Researcher: This site on the LexA repressor from Planctomycetaceae poses a mixed chemical problem: a binder has to cover nonpolar patches on helices while accommodating the charged and polar side chains around them. Our binder is a nanobody.

The target sequence is: MQTTDISTRKTLTEKQEAIYSFIKQEITQQRLSPTVREIAEQFGIRSSNGVMCHLRALERKGWIKRDHYLSRGITLIAEPVTQMITLTPGEAGCIGEIYLGCVGVKDRSVTLELIAPDTMGEVRKDP

The starting nanobody is: EVQLVESGGGLVQAGGSLRLSCAASGFTVSTEAMYWYRQAPGKEREWVAAITVRGFTLYADSVKGRFTISRDNSKNTVYLQMNSLKPEDTAVYYCNVSIDIGGGGDEHYWGQGTQVTVSS

The two are predicted to dock like this:
């Protein structure tokens, strides 16, 4: 089955990829986004405007959001990833802590079993 | 004149290790972020690793835990230590620097590349 992701993000330049990776690593490890000045220091960028050009590009391309009232206001955009799995009745797969099983197919209905952490809320149909 | 010269590529069996070097001239490696990229046959060039001015190291998910970027400022050289190599790591590896020229613009310099081939 095809494993290609469908993404709404646009392609970054090489430098923008590294800047994004730095931002992501700082948020993940430090739980705070880096400031414009910190990014400038890491990447040898002479001015805040130069950093801002890269950040605006990252935001326009769908990789981050910025709150320009905050010095640490960069958040990562979590983009849903489309993944495909083919299951016949009795088969199951998982992603992380989530188990998804195919219980059966009847008429034009599929019955699925979902086992997930209780913090994810209740299963519901989307209206 | 900015120049980057890669070396250390070669043929290695899966599970093996190689160390790539990128000797720089025309600028000081500690004042710029330095990058490794690779390009496999028929694929787009992809980012592999970076070392920032302050020495922070960054890696693509596909190589994290297996590759280590470092630099030796006294030799003006950046290294890529590649361990636990897989056939999927087969590519031409490039060293790169992107030097800020103001106004949000960058000047990109690339080395000639060094071939890494991992046999199964």
């Amino acid at each position: 089955m095809q494993t290609t992701d469908i993404s709404t993000r646009k392609t970054l330049t090489e430098k923008q990829e590294a800047i994004y990776s730095f931002i992501k690593q700082e948020i993940t490890q430090q739980r705070l986004s880096p400031t414009v000045r910190e990014i400038a220091e890491q990447f040898g960028i002479r001015s805040s405007n130069g950093v801002m050009c890269h950040l605006r590009a990252l935001e326009r391309k769908g990789w981050i959001k910025r709150d320009h009232y905050l010095s640490r206001g960069i958040t990562l955009i979590a983009e849903p990833v489309t993944q495909m799995i083919t299951l016949t009745p009795g088969e199951a797969g998982c992603i992380g802590e989530i188990y998804l099983g195919c219980v059966g197919v009847k008429d034009r209905s599929v019955t699925l079993e979902l086992i997930a952490p209780d913090t994810m809320g209740e299963v519901r149909k989307d209206p | 004149e900015v120049q980057l010269v890669e070396s250390g590529g070669g043929l290695v069996q899966a599970g093996g290790s190689l160390r790539l070097s990128c000797a720089a001239s025309g600028f000081t490696v500690s004042t710029e972020a330095m990058y490794w990229y690779r390009q496999a046959p028929g694929k787009e060039r992809e980012w592999v690793a970076a070392i920032t001015v302050r020495g922070f190291t960054l890696y693509a998910d596909s190589v994290k835990g297996r590759f280590t970027i470092s630099r030796d400022n006294s030799k003006n050289t950046v290294y890529l230590q590649m361990n636990s190599l897989k056939p999927e790591d087969t590519a031409v590896y490039y060293c790169n620097v992107s030097i800020d020229i103001g106004g949000g613009g960058d000047e990109h310099y690339w080395g000639q590349g060094t071939q890494v081939t991992v046999s199964s």

Modeller: Every structure and binding effect we discuss is a computed prediction, and none is an experimental finding. Numbering runs sequentially along each chain, without an antibody scheme. Each swap is made in the nanobody, and each mutant is compared with the template, the best design so far.

Researcher: S98, in CDR3, hydrogen-bonds through its backbone to target K15. Does S98N tend to improve or spoil predicted binding?

Modeller: It tends to spoil it, so serine stays. The mutant has no reliable bound arrangement. Asparagine offers the same backbone, which suggests that its larger side chain fits poorly.

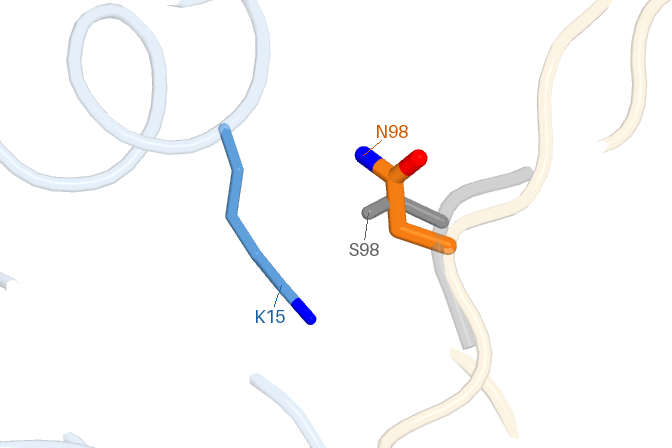
S98N beside target K15, with the old side chain gray, the new one orange and target residues blue. In every panel, a dashed line is a polar contact in that particular model; the text goes by what most predictions agree on, which may be fewer bonds.

Researcher: R54, in CDR2, forms a salt bridge with target E41 and rests against target Q42, while G105 in CDR3 has no lasting contact. Is R54K with G105L expected to enhance or reduce affinity?

Modeller: It is expected to do neither, and neither swap is kept. K54 still meets target Q42 but loses the salt bridge, L105 finds no steady partner, and binder L58 gains contact with target S21. The bridge may be dispensable, although the paired swaps could mask each other.

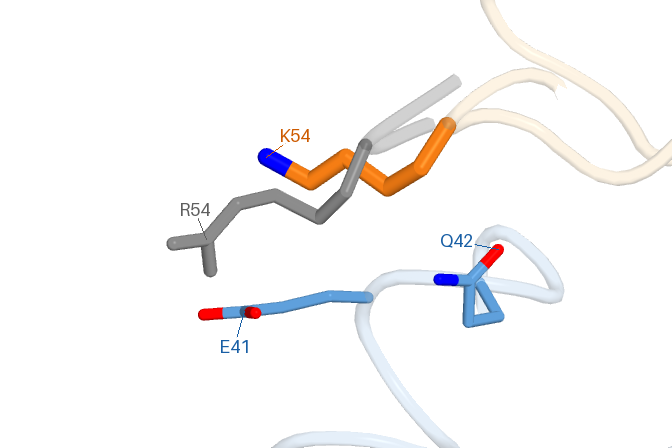
R54K with target E41 and Q42.

Researcher: The backbone of T57, in CDR2, hydrogen-bonds to target Q25. Is T57I expected to increase affinity?

Modeller: No, a decrease is expected, and threonine remains. The mutant cannot be placed with confidence. Since the original bond uses the backbone, the contacts do not explain this side-chain preference.

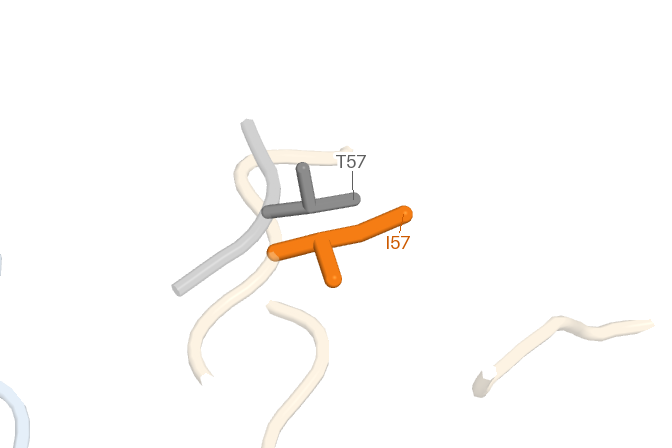
T57I, with no target residue near enough to draw.

Researcher: Back to R54 and its contacts with target E41 and Q42. Is the R54H mutant predicted to bind worse?

Modeller: Yes, worse, so arginine stays. The binding geometry is uncertain. Histidine is shorter and mostly uncharged, so it may lack the reach or positive charge that arginine and lysine both offer near an acidic residue.

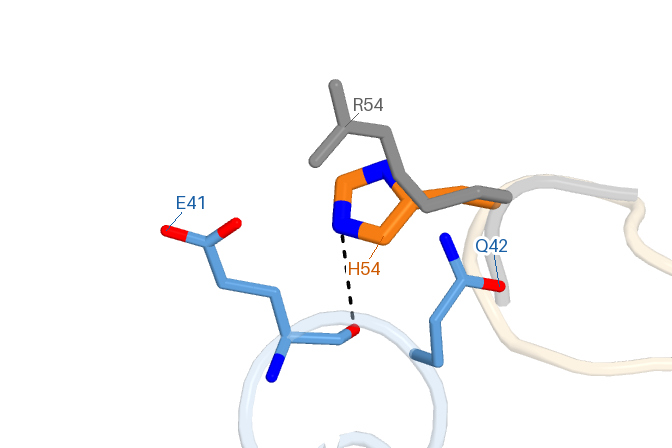
R54H alongside target E41 and Q42.

Researcher: T52, in CDR2, hydrogen-bonds to target Q42 and lies against both it and target F43. Is predicted binding preserved, improved or reduced following T52N?

Modeller: Reduced, and the template stands. No dependable pose emerges. Asparagine can form hydrogen bonds too, but probably cannot reproduce the compact arrangement of threonine's hydroxyl and methyl groups.

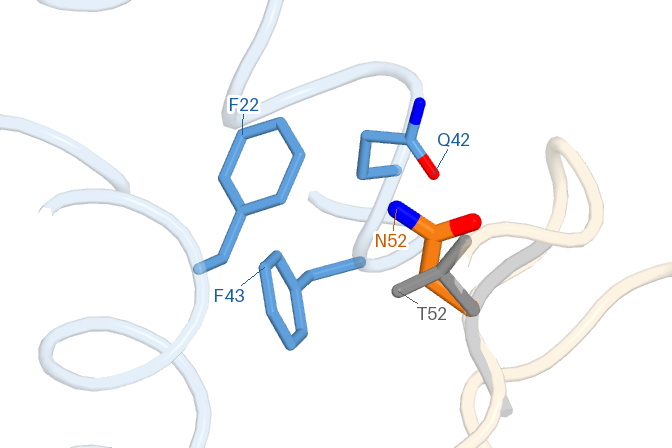
T52N overlaid on the template's pose, with target F22, Q42 and F43.

Researcher: F56 and L58, in CDR2, both lean on target F22 and Q25. Does F56L with L58R tend to help or harm modelled binding?

Modeller: It tends to harm it, so both are dropped. The mutant's placement is unclear. Arginine may be costly to bury beside an aromatic ring, but this pair cannot tell us which swap is responsible.

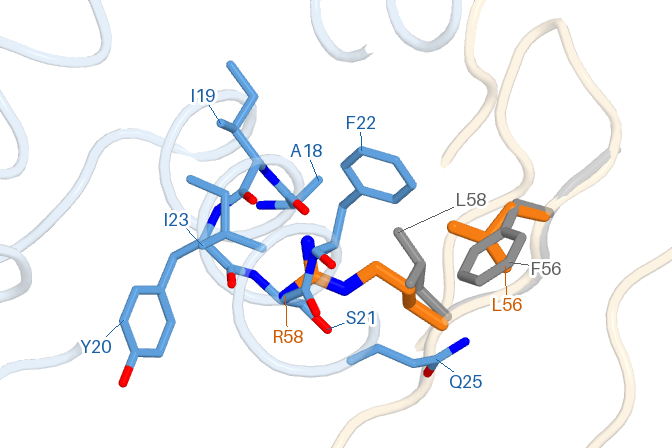
F56L and L58R laid onto the template's pose, near target S21, F22 and Q25.

Researcher: V53, in CDR2, touches target Q42 and F43 and shares a backbone-to-backbone hydrogen bond with that glutamine. Is V53I expected to be affinity-enhancing or affinity-reducing?

Modeller: Expected to be enhancing, and this mutant becomes the template. I53 keeps the bond and packing with target Q42, though not the F43 contact. Elsewhere, binder W47 meets target A18 and binder L58 meets target S21, while binder S98 loses its bond to target K15. The extra bulk may subtly reseat the nanobody.

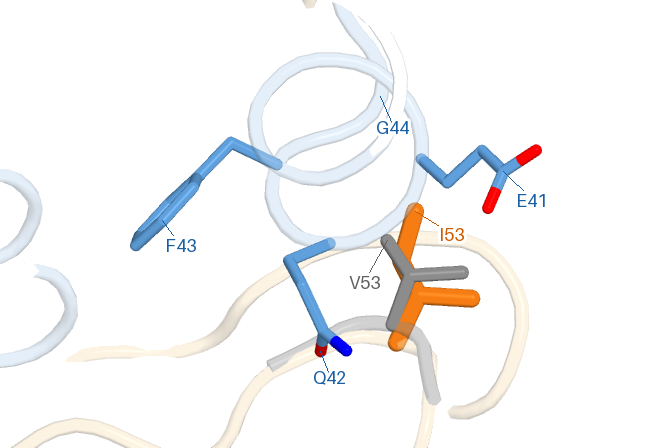
V53I with target E41, Q42, F43 and G44.

Researcher: T52 still bonds to target Q42 and touches target F43. Is T52G expected to raise affinity?

Modeller: No, a large decrease is expected, so threonine is retained. There is no trustworthy pose. Glycine removes the side chain and loosens the backbone, which probably sacrifices both hydrogen bonding and packing.

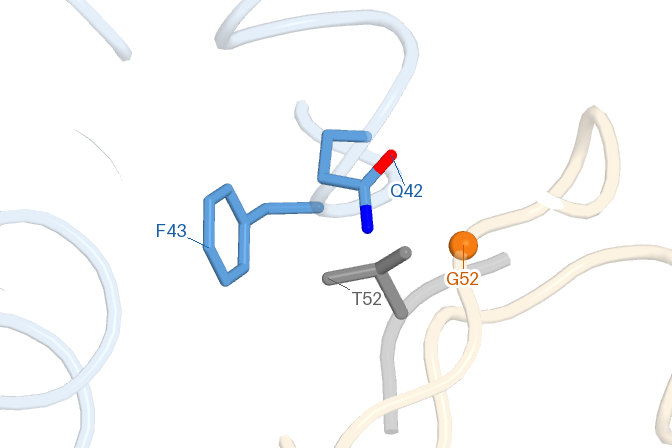
T52G beside target Q42 and F43.

Researcher: G102, in CDR3, only grazes target R46. Is the G102I mutant predicted to bind worse?

Modeller: Yes, worse, and glycine stays. Isoleucine also just brushes target R46, while binder D106 loses its packing against target K15. A branched residue may restrict the loop's shape without adding useful contact.

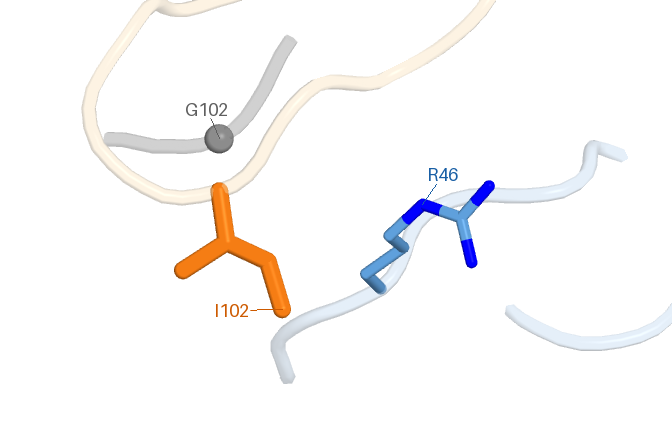
G102I near target R46.

Researcher: Y59, in CDR2, makes only glancing contact with target S21. Is modelled binding preserved, improved or reduced following Y59F?

Modeller: Preserved, and the template keeps tyrosine. Phenylalanine is just as peripheral to target S21, suggesting that the hydroxyl contributes little.

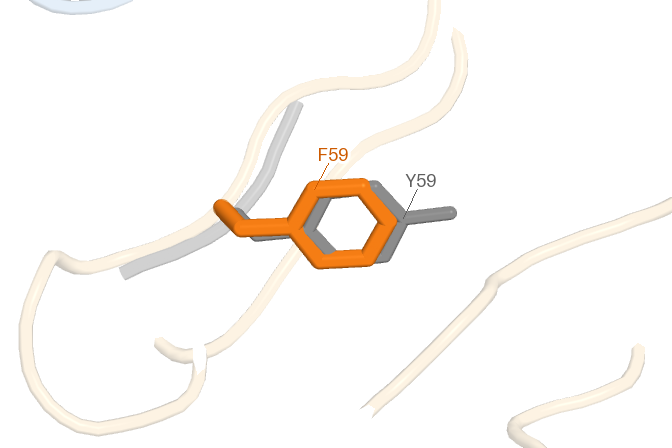
Y59F, with no target residue close enough to show.

Researcher: T52 engages target Q42 and F43, and F56 now rests on target F22 and Q42. Does T52S with F56L tend to improve or spoil predicted binding?

Modeller: It tends to spoil it badly, so neither is carried forward. No convincing complex emerges. Serine keeps the hydroxyl but lacks threonine's methyl, which may matter for packing. However, F56L could also contribute to the loss.

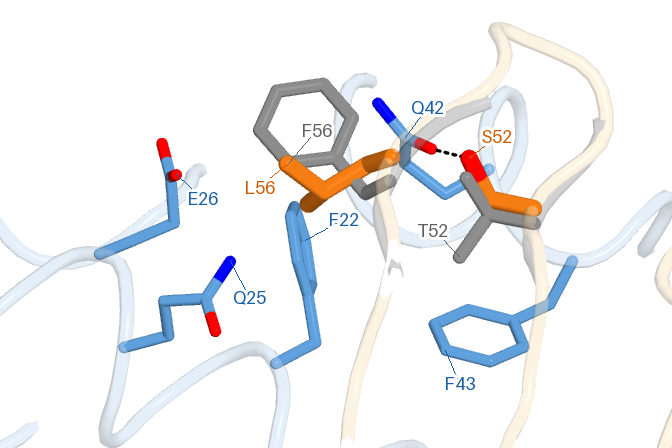
T52S and F56L among target F22, Q25, E26, Q42 and F43.

Researcher: D100, in CDR3, lies against the target loop at I45 and R46, making a salt bridge and backbone-mediated hydrogen bonds with that arginine. Is D100S expected to enhance or reduce affinity?

Modeller: Expected to reduce it greatly, so aspartate stays. The mutant has no well-defined pose. Serine is shorter and neutral, and losing the charge pairing with target R46 is a likely cause.

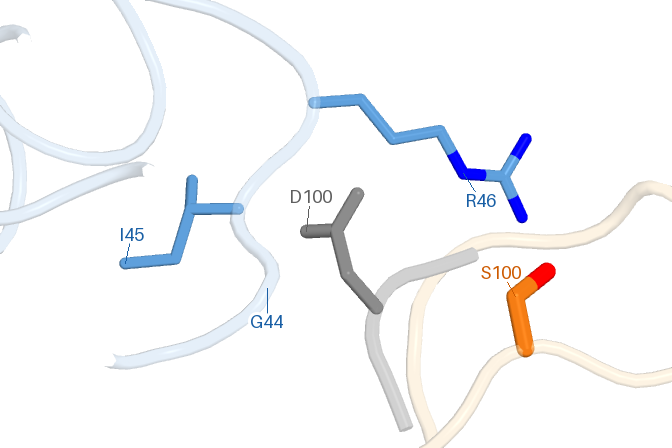
D100S overlaid on the template's pose, with target G44, I45 and R46.

Researcher: Take F56 alone, against target F22 and Q42. Is F56V expected to increase affinity?

Modeller: Yes, an increase is expected, and F56V joins V53I in the template. Valine keeps contact with target F22 and gives up target Q42. An aromatic ring seems unnecessary here, and a compact nonpolar group may fit more comfortably.

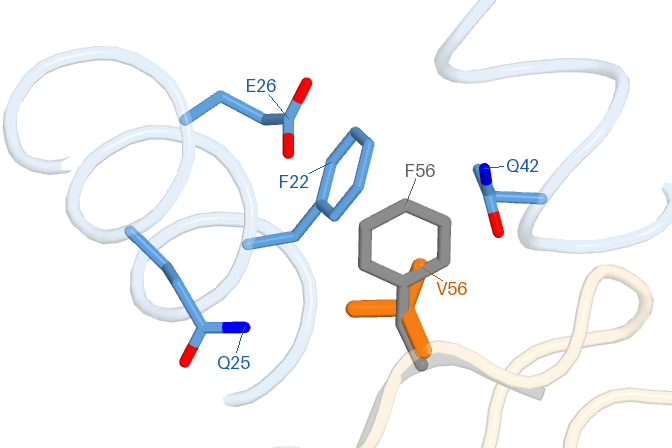
F56V with target F22, Q25, E26 and Q42.

Researcher: D106, in CDR3, touches target K15 and forms a salt bridge with it. Is the D106E mutant predicted to bind worse?

Modeller: No, about equally, so the template is unchanged. Glutamate retains the bridge but loses the packing. The loop apparently accommodates either length of acidic side chain.

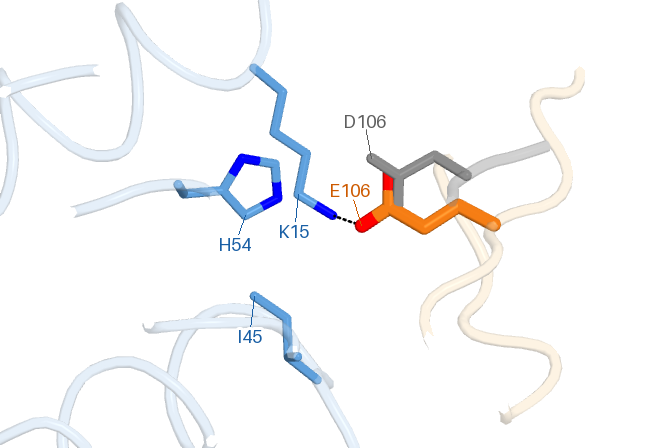
D106E with target K15, I45 and H54.

Researcher: A33, in CDR1, sits against target F43. Is predicted binding preserved, improved or reduced following A33L?

Modeller: Greatly reduced, and alanine stays. Leucine still touches target F43, so the contacts alone do not explain the loss. Plausibly, a space suited to a methyl group takes leucine only with strain.

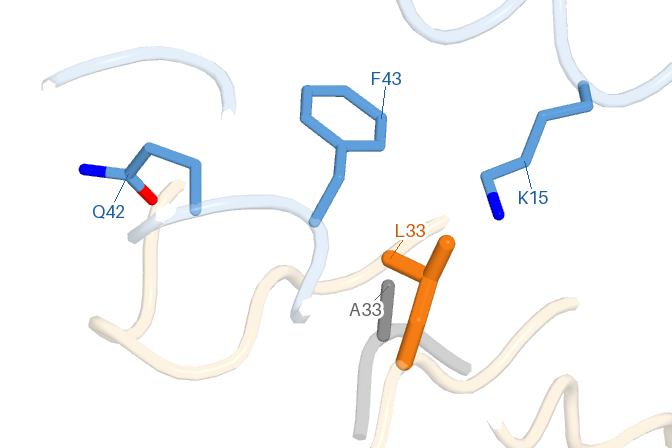
A33L near target K15, Q42 and F43.

Researcher: V56 rests on target F22. Does V56G tend to strengthen or weaken modelled binding?

Modeller: It tends to weaken it sharply, so valine remains. The bound arrangement is uncertain. Glycine leaves no side chain to cover the target's ring and may make CDR2 too flexible, so the benefit of shrinking this position appears to have a limit.

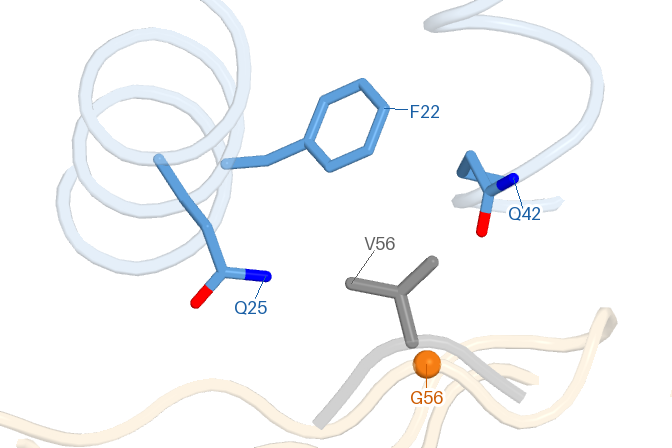
V56G beside target F22, Q25 and Q42.

Researcher: A50, in CDR2, scarcely reaches target A18, and H108, in CDR3, has no consistent partner. Is A50L with H108K expected to be affinity-enhancing or affinity-reducing?

Modeller: Expected to be enhancing, and both enter the template. L50 settles against target A18, and K108 against target E14. Binder S98 now hydrogen-bonds to target K15 through backbone and side chain. Meanwhile, binder W47 loses contact with target S21, binder T52 with target F43, and binder D106 loses its bridge to target K15. Leucine may fill a gap while lysine complements an acidic patch, but neither can be credited separately.

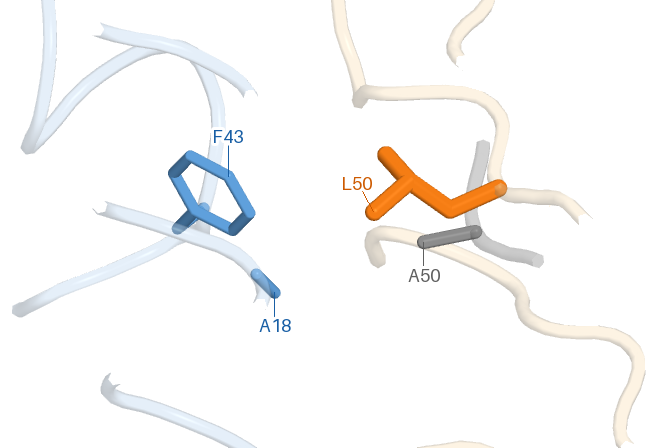
A50L with target A18 and F43.

Researcher: A33 still meets target F43. Is A33Y expected to increase affinity?

Modeller: No, a large decrease is expected, and alanine is kept. The mutant cannot be positioned reliably. Together with the leucine result, this suggests too little room for a bulky side chain, even one capable of aromatic stacking.

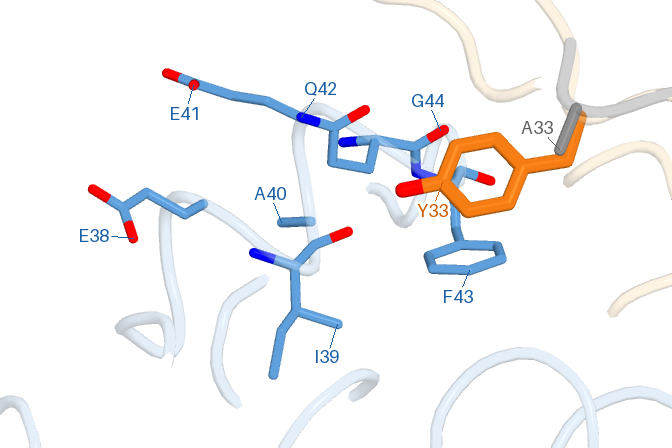
A33Y laid onto the template's pose, with target residues E38 through G44.

Researcher: Which design is best overall?

Modeller: The one carrying A50L, V53I, F56V and H108K. It is predicted to bind far better than the starting nanobody, with moderate confidence in its interface.

Its sequence is: EVQLVESGGGLVQAGGSLRLSCAASGFTVSTEAMYWYRQAPGKEREWVALITIRGVTLYADSVKGRFTISRDNSKNTVYLQMNSLKPEDTAVYYCNVSIDIGGGGDEKYWGQGTQVTVSS

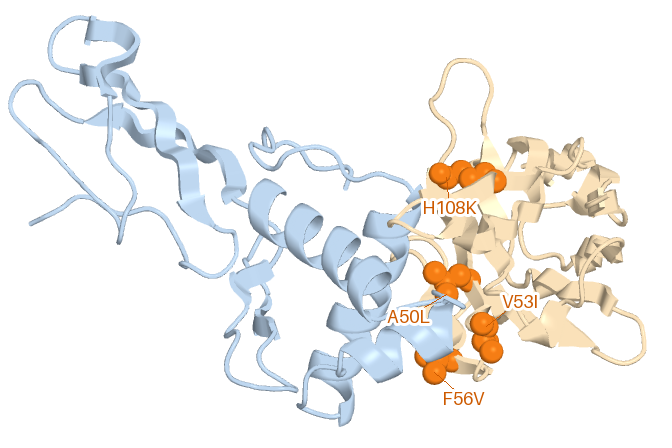
The whole final complex, with the target pale blue, the binder pale orange and side chains that differ from the start as orange spheres.

Researcher: What does this target want from a binder?

Modeller: The predictions favor closely fitted side chains along its helices. Around target E41, Q42 and F43, that means a tiny A33, a hydrogen-bonding T52, a branched nonpolar I53, and a long, positive residue at binder position 54. Along the neighboring helix, they favor aliphatic groups: binder L50 on target A18, V56 on target F22, and L58 across target S21, F22 and Q25. Binder T57 adds a backbone bond to target Q25.

For the charged regions, they favor an acidic D100 opposite target R46 and a small, polar S98 beside target K15. Target E14 is met by binder Y37, W110 and K108, with a salt bridge from framework R45. The support for L50 and K108 applies only to the pair.

The predictions argue most strongly against bulk at binder position 33, glycine at 52 or 56, and trading the acid at 100 for serine. They also disfavor asparagine at 52 or 98, histidine at 54, and isoleucine at 57 or 102.